The target was a DUF6883 domain-containing protein from Thioalkalivibrio sp.

Target sequence: MKGMKLEALHVEDAKVRDYLLSSSHPVGRFKARFFRSLGFTEENWPELKTSLLCLGRDGMVTGPLPSDHGSKYLVSDSLTGPNGRSATVLTVWIVLEHSKTARLVTAMPGDRT

Starting minibinder sequence: SEEEEEARRRIFNRRFYRYLLRYLPQLERELKREKDGESRRAVREAIELVRSLIREAREFFAQ

Every structure and binding outcome described here was predicted by computation, and none was measured.

## Round 1

R15G+E56M was computed to be favorable and became the template, the design on which further swaps were made. In binder helix 3, Met56 kept the contact that glutamate had made with target Leu65, plausibly offering a better match for that nonpolar side chain. In helix 2, Gly15 gave up a hydrogen bond to the backbone of target Arg112, while neighboring Phe16 gained contact with target Pro109 and Gly110. Either swap could have supplied the benefit.

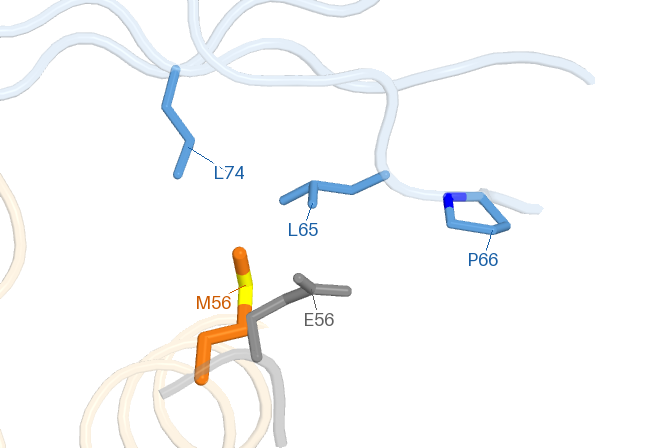
E56M beside target Leu65, Pro66 and Leu74, with the old side chain in gray, the new one in orange and target residues in blue. The close-ups each come from a single predicted structure, whose polar contacts are dashed; some don't hold up in repeat predictions, and the text doesn't count them.

## Round 2

The predicted effect of E6I+F16M+L49I was strongly negative. Binder Phe16 had rested against target Leu90, Met108, Pro109 and Gly110, but methionine retained only Leu90 and Gly110. In helix 3, Ile49 lost the leucine's contact with target Val92, while position 6 had no steady partner in either form. Poorer hydrophobic packing probably outweighed a new hydrogen bond between binder Tyr23 and target Lys31.

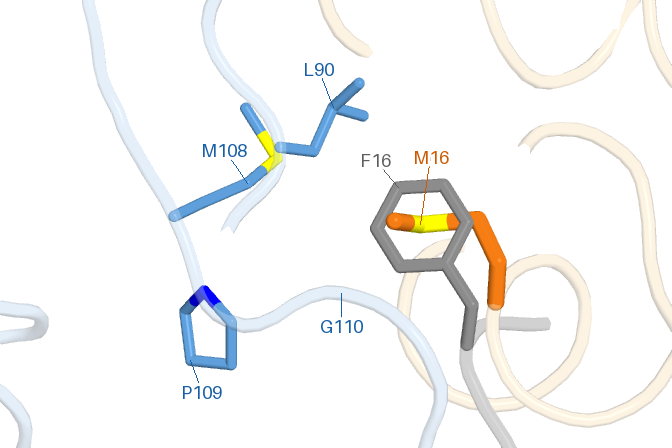
F16M with target Leu90, Met108, Pro109 and Gly110.

## Round 3

The N13T+E34S variant was expected to be a stronger binder, and both swaps were carried forward. In the loop after binder helix 1, Asn13 had only grazed target Asp111, whereas threonine settled against it. In the next loop, Ser34 relinquished the glutamate's contact with target Pro26. A compact polar residue may suit the aspartate, although that swap was not tested alone.

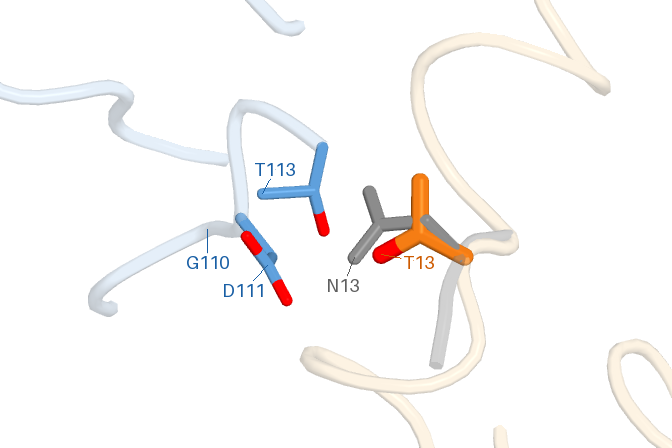
N13T near target Gly110, Asp111 and Thr113.

## Round 4

R10Q+Y23L+V43M was computed to be highly unfavorable. In binder helix 1, Gln10 lost the arginine's contact with target Met60. In helix 2, Leu23 still met target Phe30 but no longer reached Lys31, and binder Glu30 also parted from that phenylalanine. Met43 in helix 3 added target Pro26 to the valine's contact with Val27. The contacts did not single out one swap as the cause.

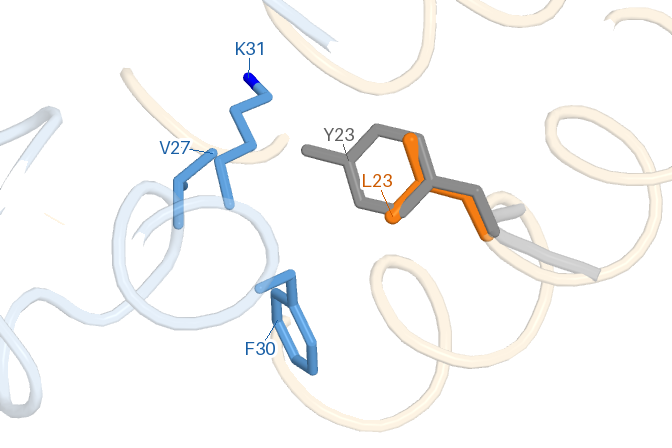
Y23L alongside target Val27, Phe30 and Lys31.

## Round 5

With E4F+L49H, the design was expected to be a much weaker binder. Binder Glu4 in helix 1 had merely brushed target Thr62 and Gly63, while phenylalanine lay against both and against Met4. Binder His49 still touched target Val92, but binder Tyr19 lost target Met108. Placing a polar ring against the valine may have cost more than the added packing returned.

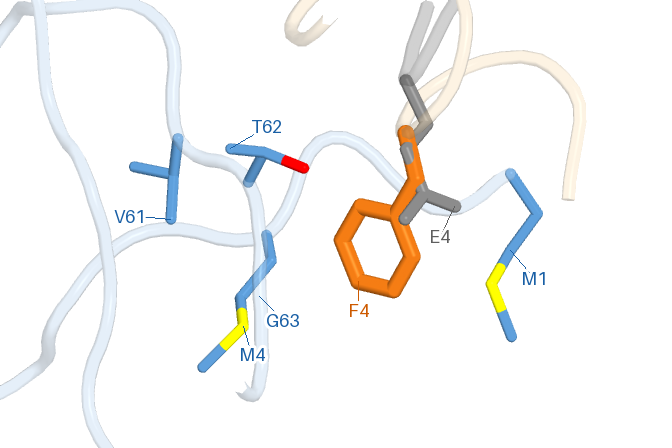
E4F among target Met1, Met4, Val61, Thr62 and Gly63.

## Round 6

F12M+A42W had a large negative predicted effect. Met12 lost the faint contact between the binder's loop phenylalanine and target Leu74. In helix 3, Ala42 had skimmed target His25 and Val27, and tryptophan pressed against His25. Binder Glu3 also lost its hydrogen bond to the backbone of target Gly3. The bulky indole may have fitted poorly, but these modest changes did not clearly explain so large a decline.

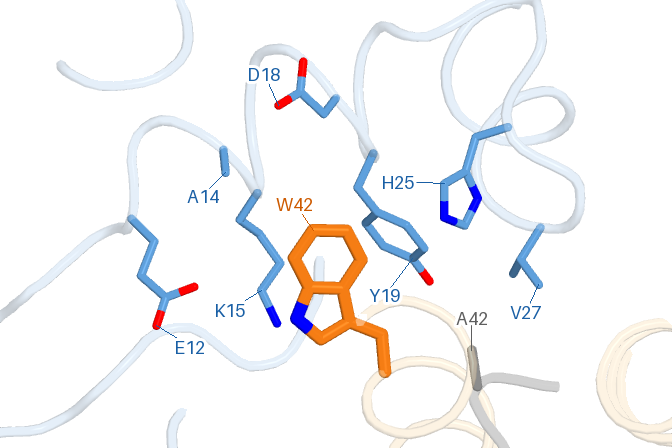
A42W and the surrounding target residues, including Tyr19, His25 and Val27.

## Round 7

F12Y+T13A+Y19T+L27G was computed to be very unfavorable, and the binder adopted a different pose. Its Ala13 lost target Asp111, and Gly27 in helix 2 lost target Val27 and Phe30. Binder Tyr12 now met target Met60, while Thr19 kept target Met108 but exchanged Pro109 for Leu90 and a hydrogen bond to the Asp111 backbone. Glycine removes nonpolar surface and tends to destabilize helices, making it one plausible contributor.

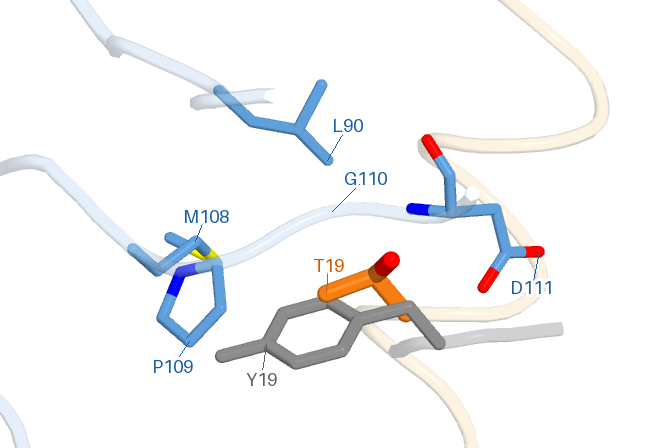
Y19T with target Leu90 and Met108 through Asp111, the old binder laid onto the new pose.

## Round 8

The predicted effect of Y23V+E30F+A46E was negative. Binder Val23 lost the tyrosine's contacts with target Phe30 and Lys31. The phenylalanine at binder position 30 kept target Pro26 but forfeited the salt bridge to Arg29, and binder positions 26, 27 and 30 all separated from target Phe30. In helix 3, Glu46 stayed on target Val27 and formed a salt bridge with Lys31, apparently too little to offset the loosening of helix 2.

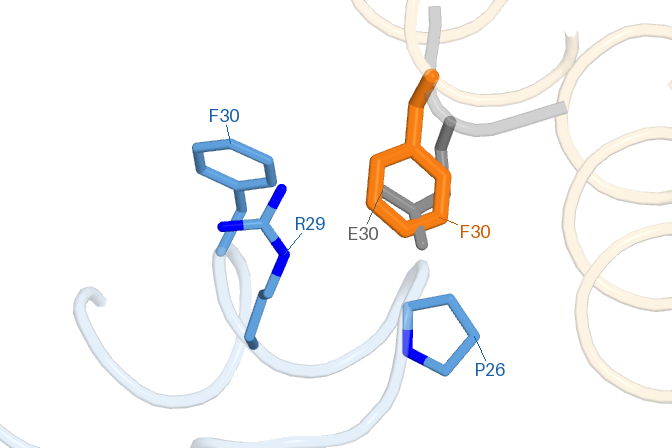
E30F facing target Pro26, Arg29 and Phe30.

## Round 9

R10Y+Q26N+E30M was expected to give a far weaker binder. In the template, binder Arg10 had touched target Met60, Gln26 had touched target Phe30, and Glu30 had lain against target Pro26 and Phe30 while pairing with Arg29. The variant could not be placed reliably on the target, so its contacts were unknown. As in round 8, removing the glutamate's charge may have contributed.

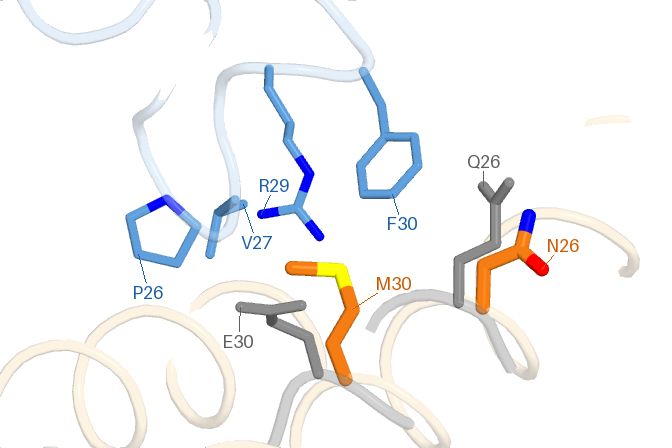
E30M and Q26N with target Pro26, Val27, Arg29 and Phe30.

## Round 10

E4I+A7L+I11V+L53I was computed to be unfavorable. Ile11 in binder helix 1 had covered the target strand residues Leu74, Ser76 and Leu90, but the shorter valine met only Thr62. Ile53 in helix 3 kept target Leu74 and lost Met108. Binder Leu7 remained on target Met60, Ile4 found no steady partner, and Glu3 lost its hydrogen bond to target Gly3. Thinner coverage of the hydrophobic strands was a likely cause.

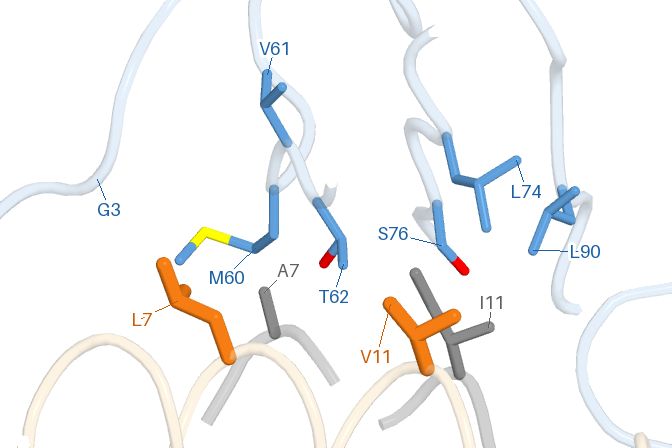
I11V and A7L near target Met60, Thr62, Leu74, Ser76 and Leu90.

## Round 11

For R8Q+F16L, the predicted effect was sharply negative, and the pose shifted. Binder Leu16 retained target Leu90 but lost Met108, Gly110 and a backbone hydrogen bond to Asp111. In helix 1, Gln8 lost the arginine's contact with target Thr62, Glu3 disengaged, and target Met60 lost binder Ala7 while gaining Phe12. Together with round 2, this suggested that position 16 benefits from a broad aromatic ring.

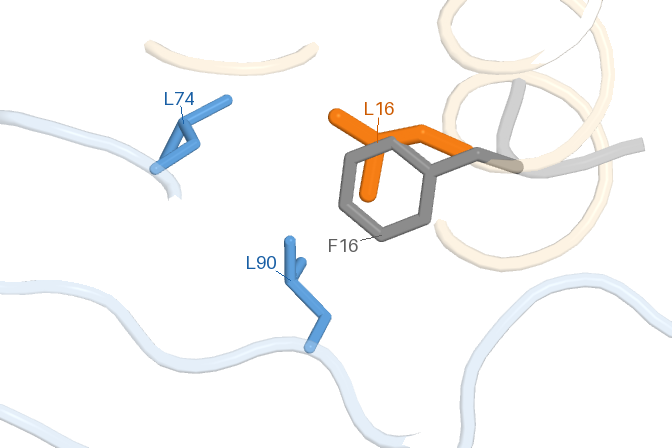
F16L with target Leu74 and Leu90, the old binder superimposed on the new pose.

## Round 12

A much weaker binder was expected from I11V+L27V+M56I. Binder Val11 kept target Leu90 but lost Leu74 and Ser76. The valine at binder position 27 lost target Phe30 and scarcely reached target Val27, although Ile56 preserved the contact with target Leu65. Binder Phe12 gained target Leu74, while Ser39 and Leu53 lost target Pro26 and Met108, respectively. Shortening side chains on separate hydrophobic patches probably left both underfilled.

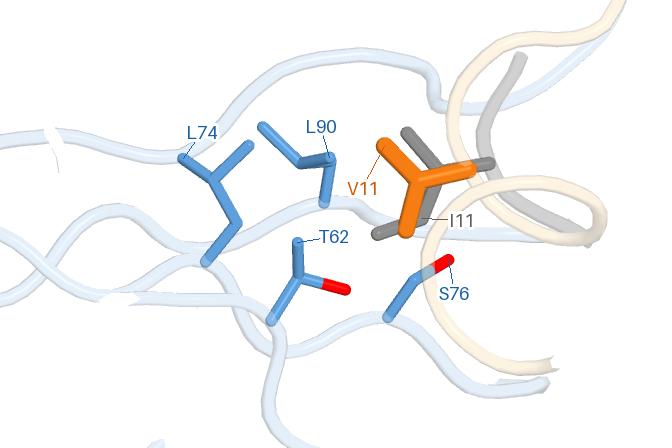
I11V against target Thr62, Leu74, Ser76 and Leu90.

## Round 13

A7V+Q26K+A46H was computed to be favorable and gave the next template. Binder Ala46 had touched only target Val27, whereas histidine also reached Thr106 and hydrogen-bonded to Lys31. Binder Val7 added target Thr62 to Met60, and Lys26 stayed against target Phe30. Elsewhere, binder Val43 gained target Pro26, while Tyr19, Tyr23 and Glu30 lost target Met108, Lys31 and Phe30, respectively. The larger side chains may have filled space left by the alanines.

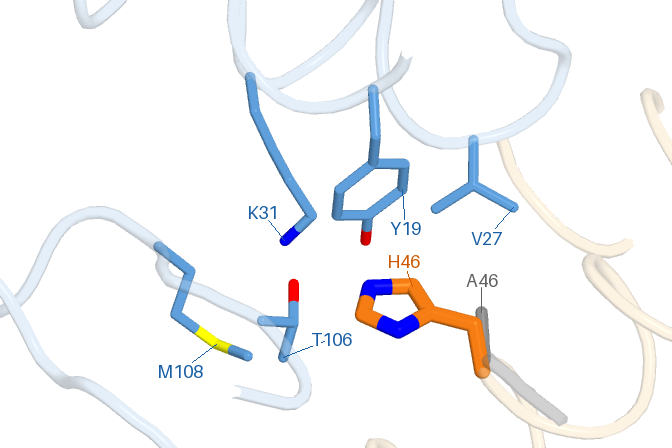
A46H among target Tyr19, Val27, Lys31, Thr106 and Met108.

## Round 14

T13K+S39N had a negative predicted effect. Binder Lys13 remained against target Asp111 but lacked the threonine's hydrogen bond and formed no salt bridge, though binder Phe16 gained a backbone hydrogen bond there. In helix 3, Asn39 engaged target Pro26 more closely than serine had, while binder Val43 lost that proline. The missing threonine hydroxyl and the exchange at the proline were both possible causes.

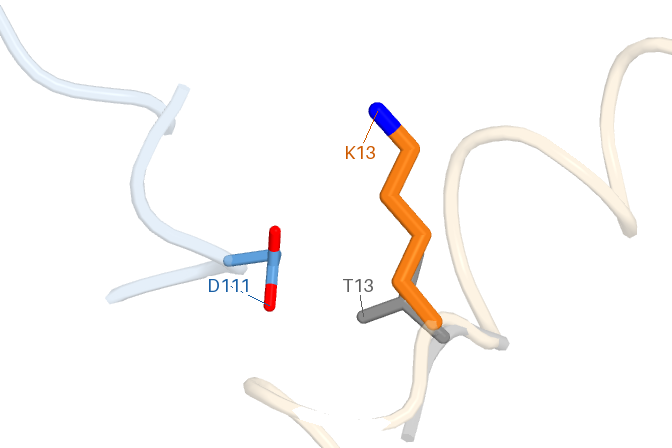
T13K beside target Asp111.

## Round 15

The S1M+R8Y+K26I+H46F variant was expected to be a far weaker binder. No dependable pose emerged, so new contacts could not explain the result. In the template, binder Ser1 had no steady partner, Arg8 lightly touched target Thr62, Lys26 lay on target Phe30, and His46 engaged target Val27, Thr106 and Lys31. Phenylalanine could not reproduce the histidine's polar chemistry, but its share of the decline was unresolved.

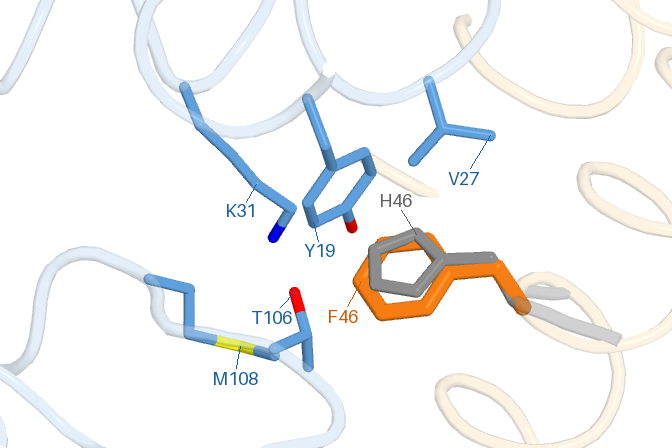
H46F with target Tyr19, Val27, Lys31, Thr106 and Met108, the variant laid onto the template's pose.

## Round 16

T13R+L49F was computed to be strongly unfavorable. Binder Arg13 replaced the threonine's hydrogen bond to target Asp111 with a salt bridge, and Phe49 touched target Lys72 as well as Val92. Nearby, however, binder His46 lost target Thr106. The larger ring may have disturbed the seating of helix 3, and an exposed salt bridge often yields little once both charges have shed water.

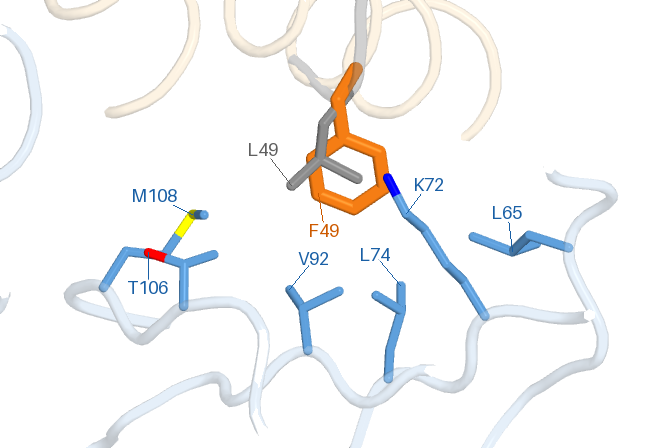
L49F amid target Leu65, Lys72, Leu74, Val92, Thr106 and Met108.

## Round 17

The predicted effect of L27Y+V43I+S52E+F61L was positive, and all four swaps entered the template. Binder Tyr27 spanned target Val27 and Phe30, where leucine had by then touched only Phe30. Ile43 kept target Pro26 and Val27, Glu52 remained at the fringe of target Leu65, and position 61 still lacked a steady contact. Binder Tyr19 regained target Met108, while His46 lost its hydrogen bond to target Lys31. Fuller packing around target Val27 was a plausible source of the gain.

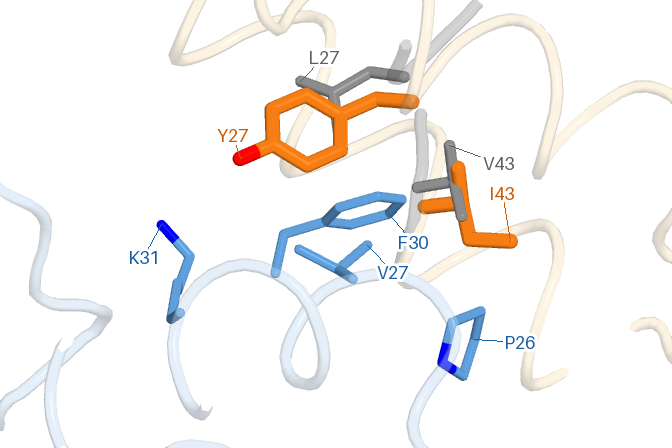
V43I and L27Y with target Pro26, Val27, Phe30 and Lys31.

## Round 18

R10A+Y23A was computed to be essentially neutral, and the template was retained. Binder Ala10 touched target Met60 as arginine had, while Ala23 lost target Phe30. Binder Phe16 regained target Gly110, and His46 recovered its hydrogen bond to target Lys31. Both large side chains appeared dispensable in this template, which cautioned against blaming earlier declines on these positions alone.

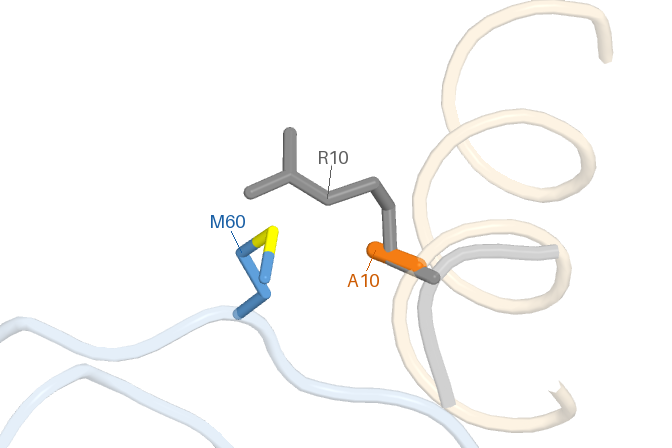
R10A next to target Met60.

## The resulting design

The best design overall came from round 17 and was expected to be a much stronger binder than the start. It carried A7V+N13T+R15G+Q26K+L27Y+E34S+V43I+A46H+S52E+E56M+F61L, and its interface was predicted with confidence.

Final sequence: SEEEEEVRRRIFTRGFYRYLLRYLPKYERELKRSKDGESRRAIREHIELVRELIRMAREFLAQ

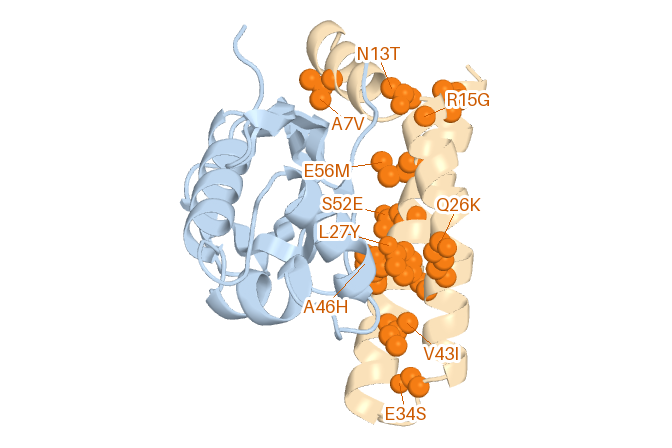
The whole final complex, with the target in pale blue, the binder in pale orange and side chains that differ from the start as orange spheres.

Because swaps always came in groups, preferences at single positions remained inferences. The predictions favored closely fitted hydrophobic coverage of the target's strands: binder Val7 on Met60, Ile11 on Ser76 and Leu90, Phe16 on Leu90 and Met108, Tyr19 on Met108 and Pro109, Leu49 on Val92, Leu53 on Leu74 and Met108, and Met56 on Leu65. Around target Pro26, Val27 and Phe30, they favored an aromatic Tyr27, a branched nonpolar Ile43 and the polar ring of His46 on the binder. The preferred polar contacts were a hydrogen bond from the small binder Thr13 to target Asp111 and a salt bridge from binder Glu30 to target Arg29.

The predictions disfavored binders that shortened positions 11 or 27, removed the ring at 16 or the charge at 30, or placed a long basic residue at 13 or tryptophan at 42. Every replacement of binder Leu49, whether isoleucine, histidine or phenylalanine, accompanied a large predicted loss. Added bulk and new salt bridges were not enough in themselves, and the favored designs extended the packing while keeping binder Ile11, Phe16 and Leu49 in place.